Substitutions in a nanobody against a Bacteroidota thioredoxin-like protein

The target was a thioredoxin-like fold domain-containing protein from Bacteroidota. Its site centred on a helical stretch of acidic, polar and aliphatic residues, flanked by loops and a strand tyrosine.

Target sequence: MKKLFLLIFFFGISATGFCQLKNNSFEEIDSLQQIQKRKTIVFIHTNWCQFCQRMKTATFKNQEIIEKLNSDFYFISFNAEEKRDITFNNQTFKYQPSGNNVGIHELALQLGTQDNQIAYPVLCVLNEKNEIVFQYSNYLSSKDFKVLLEKLQE

Starting nanobody: QVQLQESGGGSVQAGGSLTLSCAASGYSDGAYLAGWFRQAPGKENEGVAAIVSGSGNTTYADSVKGRFTISRDNAKDTVYLRMNSLKPEDTAIYYCASHDKSDSDSGLWQYWGQGTQVTVSS

Predicted starting complex, target first:
Amino acid sequence: MKKLFLLIFFFGISATGFCQLKNNSFEEIDSLQQIQKRKTIVFIHTNWCQFCQRMKTATFKNQEIIEKLNSDFYFISFNAEEKRDITFNNQTFKYQPSGNNVGIHELALQLGTQDNQIAYPVLCVLNEKNEIVFQYSNYLSSKDFKVLLEKLQE
Amino acid sequence: QVQLQESGGGSVQAGGSLTLSCAASGYSDGAYLAGWFRQAPGKENEGVAAIVSGSGNTTYADSVKGRFTISRDNAKDTVYLRMNSLKPEDTAIYYCASHDKSDSDSGLWQYWGQGTQVTVSS
């Protein structure tokens, strides 16, 4: 009977450590900065982007990345085709239709445009004043994303 | 028209626990954010914890992370701050605050309670 209590001890730890990635809205960021100052990571994606889907299912399912994001950053998953108005930086941004049930949100253009174009996915990093300090428009593996998170903290 | 009323403050020895409550009334669509701030003598007001009403996401200042827990009872419009492992540095007036969805000012905590004193002795 002595060996049974050791097994119970080890099993309990694994089941209770699983975390969900905390998603924020743009509207809550400035209020949260008054509680804890953090960089904000904006993942800009579309429903039709395959690299975006791979990041959602691999990179953003990595528990070490989830724990780091939840504790040290504010994270926003932002669909570039969002139709709701978004208020951010005391300014309202709107969806801009271009026909054929196609369009792009103004805020996605502002945060995701590099060299006069936007290519998904975009990772946009904002400082505590909501200024862009980093942009990258390509796939990021779990390995590369961990390195990026370390560099964003210094 | 939002009114916030804190309760549960008092004196406790270091290492002790205390739970603050904040009862709210007058929300038009309910609070978007609820939170706690504190002000120690001679110091600036500092954020302690926040909870987002829809997602339930919580945020904590580094000085209290792992010791304090914010929670919300949506049925009673009440926000709690459970404070464990209290230290003398936690001595302050604690204020409940909220950001109501019906107000247009982004990034501001619009409504504040009167404060409740927490004193942690050695």

Every structure and outcome here was computed, by predicting the complex and assessing its interface, and none was measured. Numbering runs sequentially along each chain rather than by an antibody scheme, and residues belong to the binder unless marked as the target's. Each trial modified the best design so far, the incumbent.

Trial 1 made N57K in CDR2, where asparagine lay against target K22 and hydrogen-bonded to the backbone of target N23. With lysine present, the predicted hold loosened greatly, and the starting design stayed. No reliable pose emerged. A longer, positive side chain probably forfeited the backbone bond and repelled target K22.

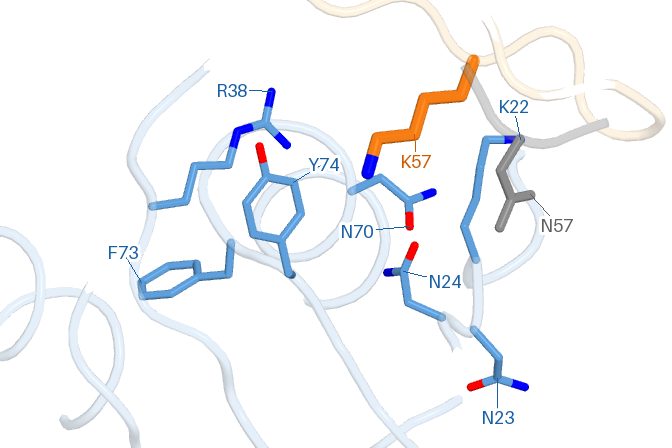
N57K near target K22, N23 and Y74, with the old side chain gray, the new one orange and target residues blue. In every panel, a dashed line is a polar contact in that particular model; the text follows the consensus of the predictions, so the two can differ.

Trial 2 made S106P in CDR3, where serine grazed target E27, D30, T87 and N90. The substitution appeared highly beneficial to predicted binding and was kept. Proline only brushed target T87 and N90, but the Y60 backbone gained a hydrogen bond to target R38 and K65 gained one to target S71, while H99 and W109 lost bonds to the helix. Local contacts hardly explained the gain; proline may have helped by restricting the loop's shape.

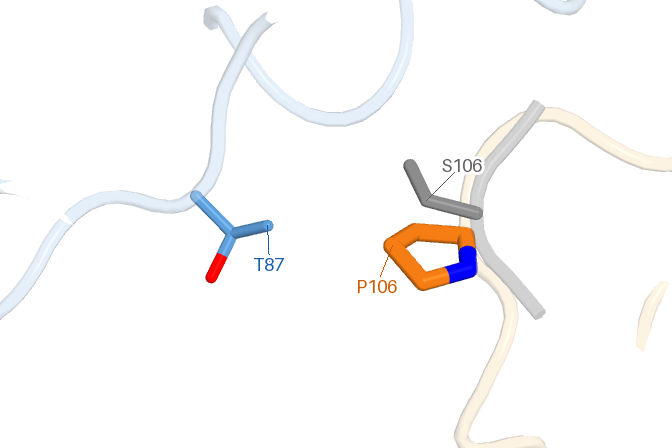
S106P beside target T87, with the old binder laid onto the new pose.

Trial 3 combined Y32L, T58K, T59I and W109S. Y32 in CDR1 contacted target S25 and E28, the T58 backbone bonded to target K22, T59 met target I35 and Y74, and W109 covered target S31, Q34 and I35. The predicted outcome was a loss of affinity, so the incumbent stood. Leucine and isoleucine found extra packing, but K58 and S109 scarcely reached the target. Removing the broad tryptophan ring was a plausible, though unisolated, cause.

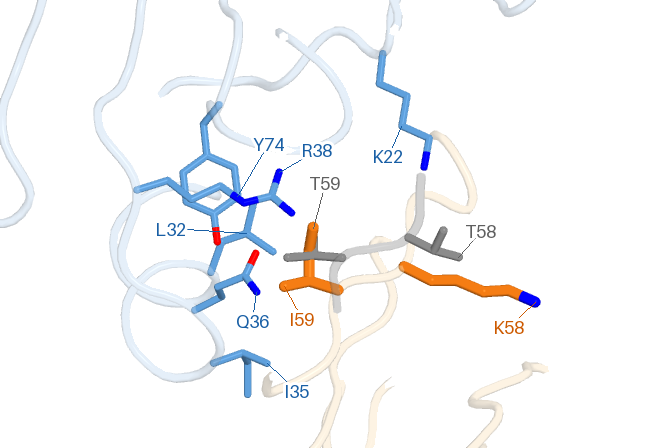
T59I and T58K with target K22, L32, I35 and Y74.

Trial 4 made H99R, S102G, D103S and G107K in CDR3. Of these positions, only G107 had a steady contact, a backbone hydrogen bond to target Q34. The set seemed to help modelled binding and was carried forward. R99 bonded to target S31 and the backbone of target E27, while K107 kept the backbone bond and leaned on target D30. Added positive charge probably suited this acidic helix, although no single substitution could be credited.

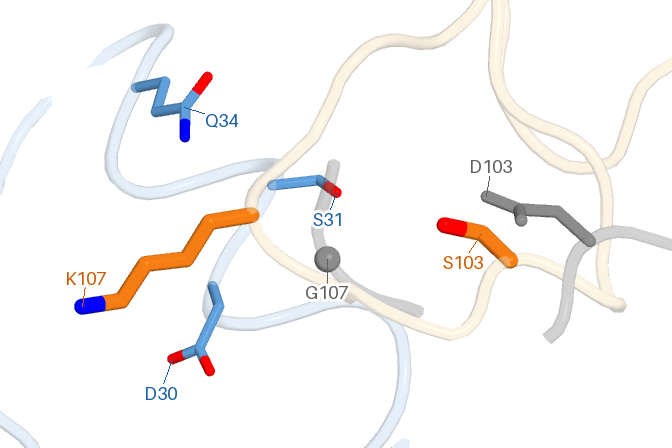
G107K and D103S with target D30, S31 and Q34.

Trial 5 made L33Q in CDR1, where leucine skimmed target E28, S31 and L32. With glutamine present, the predicted hold stayed about the same, and the incumbent remained. Q33 hydrogen-bonded to target S31 while R99 lost its bond there, suggesting that one polar partner had merely replaced another.

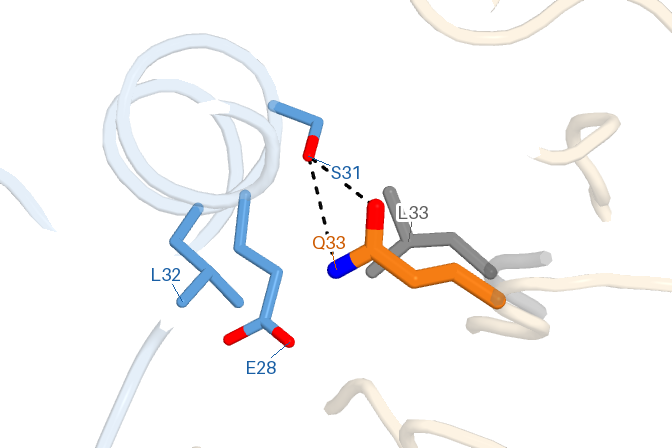
L33Q with target E28, S31 and L32.

Trial 6 tried L33I at the same lightly engaged position. It appeared inconsequential for predicted binding and was not kept. Isoleucine just reached target S31, and W109 lost its hydrogen bonds. The position seemed tolerant of side chains of similar size.

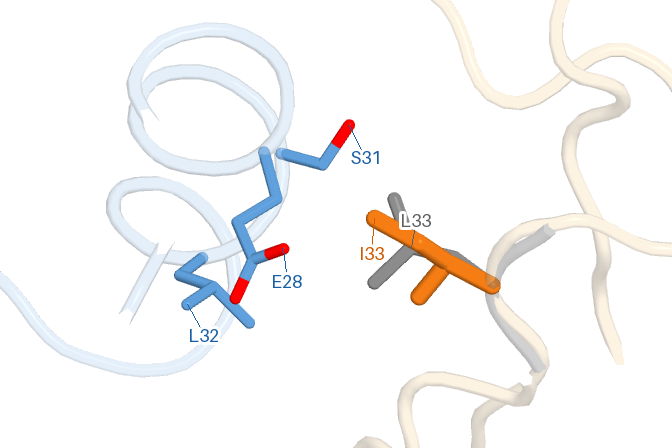
L33I with target E28, S31 and L32.

Trial 7 made L108P, replacing a CDR3 leucine that had no lasting contact. The prediction was essentially no change in affinity, leaving the incumbent in place. Proline nestled against target D30, S31 and Q34, and its backbone bonded to target S31. Lost bonds from T58 to target K22 and from Y60 to target R38 may have offset this.

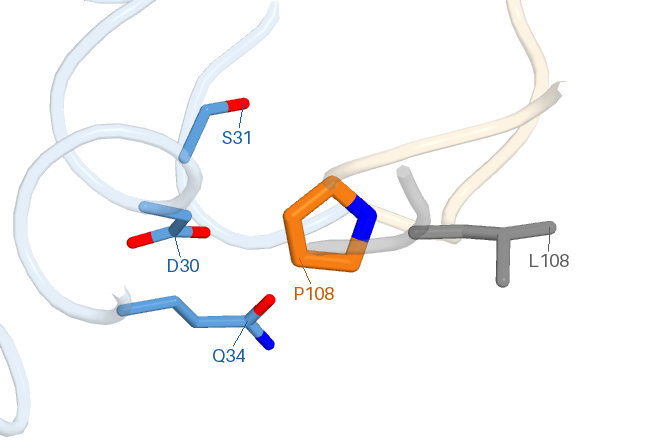
L108P with target D30, S31 and Q34.

Trial 8 combined T59I, D105L, P106F and K107R. T59 rested on target I35 and Y74, D105 grazed target N90, P106 engaged target S31 and N90, and K107 met target D30 and Q34. The set seemed to hurt computed binding and was dropped. I59 added target L32, but none of the new CDR3 residues held a steady contact, perhaps because the loop had lost its proline constraint.

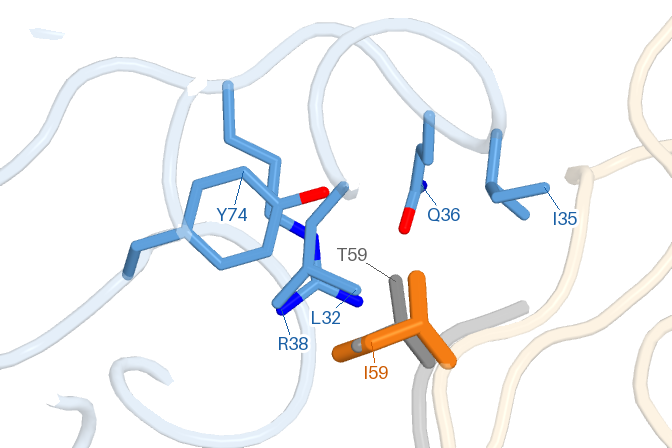
T59I with target L32, I35 and Y74.

Trial 9 made Y32F, R99F, S104P and K107G. Y32 had bonded to target S25 and R99 to target E27 and S31, while S104 brushed target N90 and K107 lay on target D30. With these substitutions the predicted hold loosened, and the incumbent stayed. F32 packed against target E27 and E28, and G107 made backbone bonds, but neither phenylalanine retained its predecessor's hydrogen bonding. Removing positive charge near the acidic helix may also have contributed.

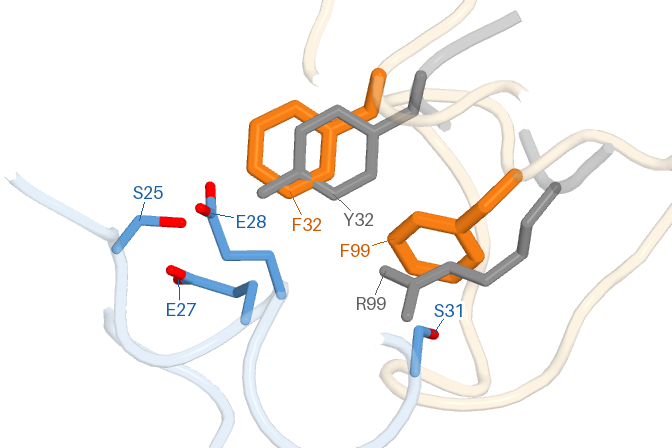
Y32F and R99F with target S25, E27, E28 and S31.

Trial 10 combined L33A, A50R, N57D and T59P. L33 skimmed the helix, A50 and T59 sat against target I35, and N57 held target K22 and N23. The combination appeared severely detrimental to predicted binding and was discarded. Without a dependable pose, new contacts could not be read. Arginine may have crowded target I35, and proline may have distorted the CDR2 strand.

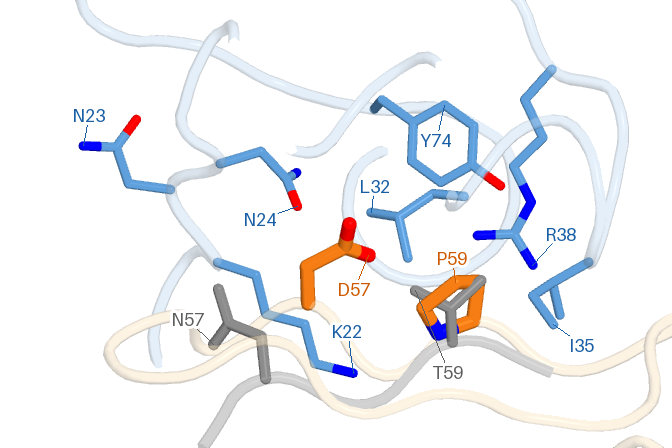
N57D and T59P laid onto the earlier design's pose, near target K22, N23, I35 and Y74.

Trial 11 made Y32L, D100T, D105S and K107N. Y32 contacted target S25 and E28, D100 had no steady partner, D105 grazed target N90, and K107 met target D30 and Q34. Predicted affinity was about unchanged, so the set was not adopted. Binder L32 lay across target E27 and E28, and L33 gained packing, while N107 disengaged. Gains and losses plausibly balanced.

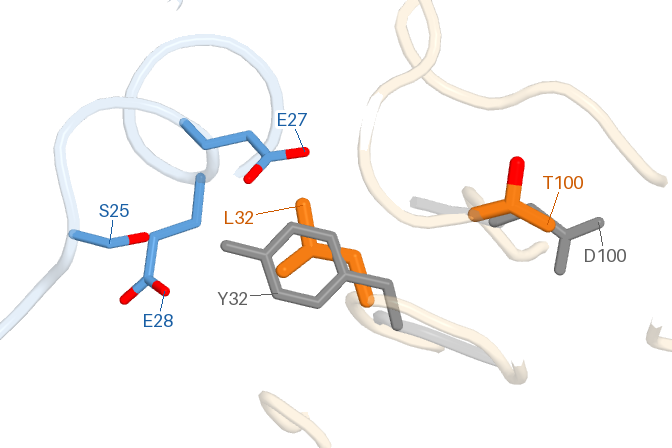
Y32L and D100T with target S25, E27 and E28.

Trial 12 combined Y32L, S104T, L108P and Q110E. Y32 again contacted target S25 and E28, S104 brushed target N90, and L108 and Q110 lacked stable contacts. The set seemed to help predicted binding and became the incumbent. Binder L32 packed against target E27 and E28, and P108 against target D30, S31 and Q34, while T104 and E110 had no steady partners. Broader coverage of the helix may explain the gain, but L108P alone had been neutral, so the credit belonged to the combination.

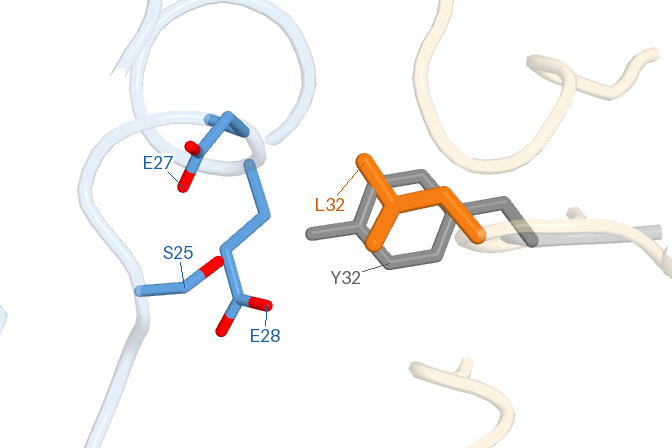
Y32L with target S25, E27 and E28.

Trial 13 made L32R, V52T, T58D and P108R. Binder L32 and V52 shared target E28, T58 grazed target K22, and P108 covered target D30, S31 and Q34. With this set present, the modelled hold loosened sharply, and the incumbent stood. D58 formed a salt bridge with target K22 and T52 kept its packing, but R32 lost target E28 and R108 only skimmed target S31. Complementary charges apparently could not replace a close fit.

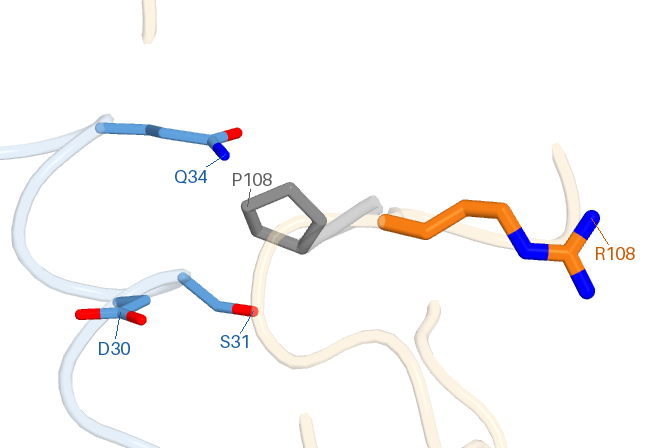
P108R with target D30, S31 and Q34.

Trial 14 made V52H in CDR2, where valine rested against target E28. It appeared detrimental to predicted binding and was rejected. Histidine hardly met that glutamate, and L33 shifted from target S31 to target E28. The larger, more polar ring probably fitted less well than compact valine.

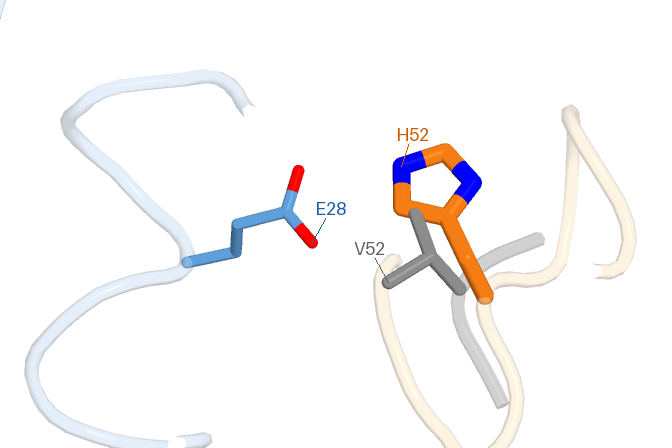
V52H beside target E28.

Trial 15 combined A34S, D100L, K107N and W109Y. Among these, only W109 now had steady contacts, with target S31, Q34 and I35. The predicted outcome was little change in affinity, and the incumbent remained. Tyrosine lost target I35 but preserved the other packing and the bond to the backbone of target S31, suggesting that another hydrogen-bonding aromatic could serve here.

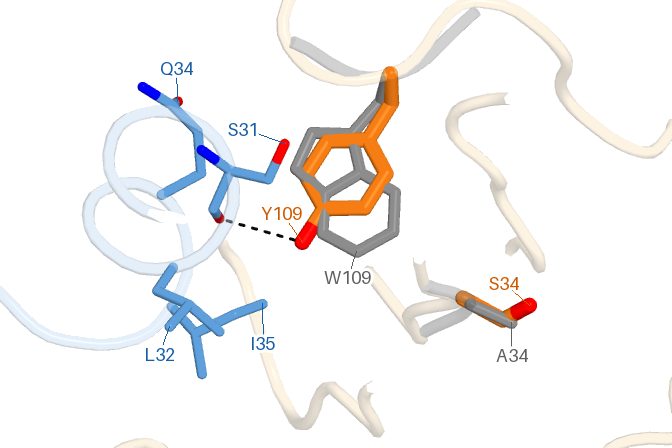
W109Y and A34S with target S31, L32, Q34 and I35.

Trial 16 made L33E, A50F, T59S and R99H. L33 lay on target S31 and L32, A50 and T59 flanked target I35, and R99 grazed target S31. The set seemed to hurt computed binding badly and was dropped. No trustworthy pose was found. Bulk at position 50 and a carboxylate near the acidic helix were both possible causes.

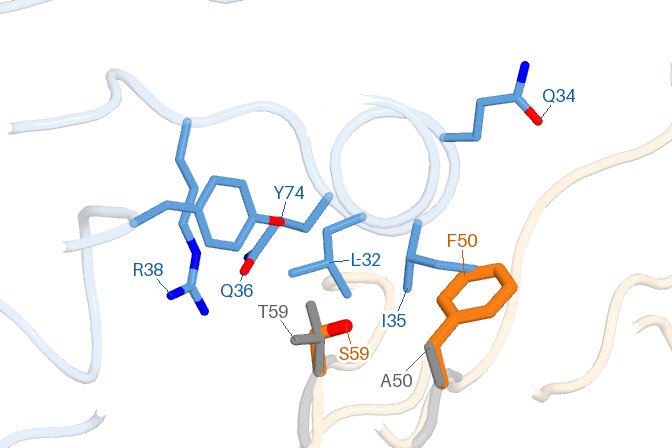
T59S and A50F laid onto the earlier design's pose, near target L32, I35 and Y74.

Trial 17 combined N57T, T59I, P108Y and W109R. N57 held target K22 and N23, T59 met target I35 and Y74, and P108 and W109 covered the helix around target S31 and Q34. With these substitutions the predicted hold weakened greatly, and they were not kept. I59 broadened its packing and R99 gained a salt bridge to target D30, but T57 lost the backbone bond, Y108 and R109 disengaged, and F37 and A50 left target I35. Several anchors had probably failed together.

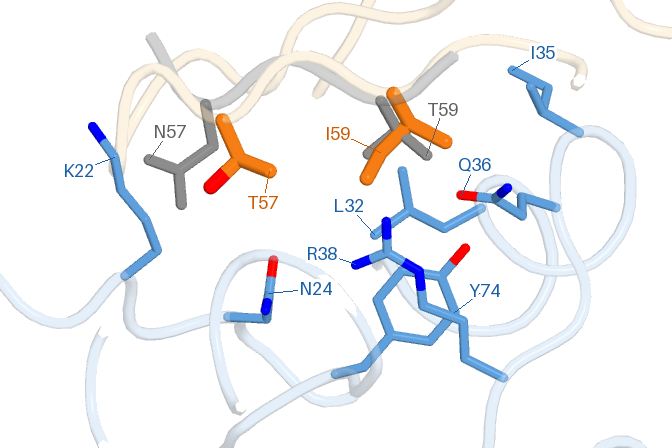
T59I and N57T with target K22, N24, I35 and Y74.

The best design overall came from trial 12 and carried Y32L, H99R, S102G, D103S, S104T, S106P, G107K, L108P and Q110E. It was predicted to bind far better than the start, with a confidently modelled interface.

Final nanobody: QVQLQESGGGSVQAGGSLTLSCAASGYSDGALLAGWFRQAPGKENEGVAAIVSGSGNTTYADSVKGRFTISRDNAKDTVYLRMNSLKPEDTAIYYCASRDKGSTDPKPWEYWGQGTQVTVSS

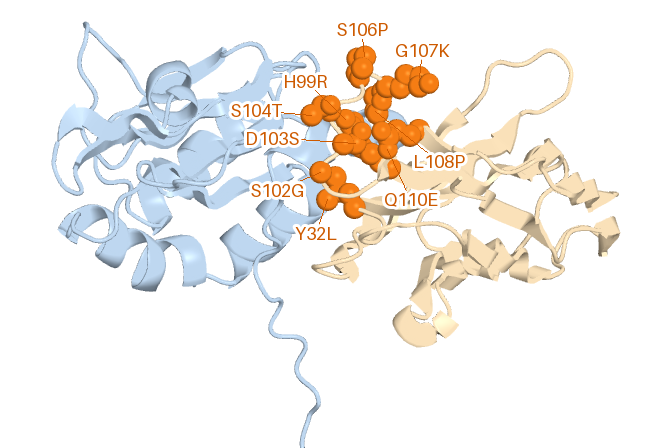
The final complex, with the target pale blue, the binder pale orange and side chains that differ from the start as orange spheres.

Against this target, the predictions favored close packing along the helix. Binder L32 and a compact V52 covered target E28, while F37, a small A50 and T59 surrounded target I35. P108 and a hydrogen-bonding aromatic at 109, tryptophan or perhaps tyrosine, covered target S31 and Q34. Single substitutions supported asparagine at 57, valine at 52 and proline at 106, the last probably for loop shape, whereas position 33 accepted leucine, isoleucine or glutamine. Positive charge at 99 and 107 may have helped, although neither held a steady contact in the final model.

The predictions disfavored lysine at 57 and histidine at 52, along with combinations that enlarged position 50, replaced T59, removed the proline at 106 or 108, or took the ring from 109. New salt bridges did not rescue predicted affinity when packing on the helix was lost.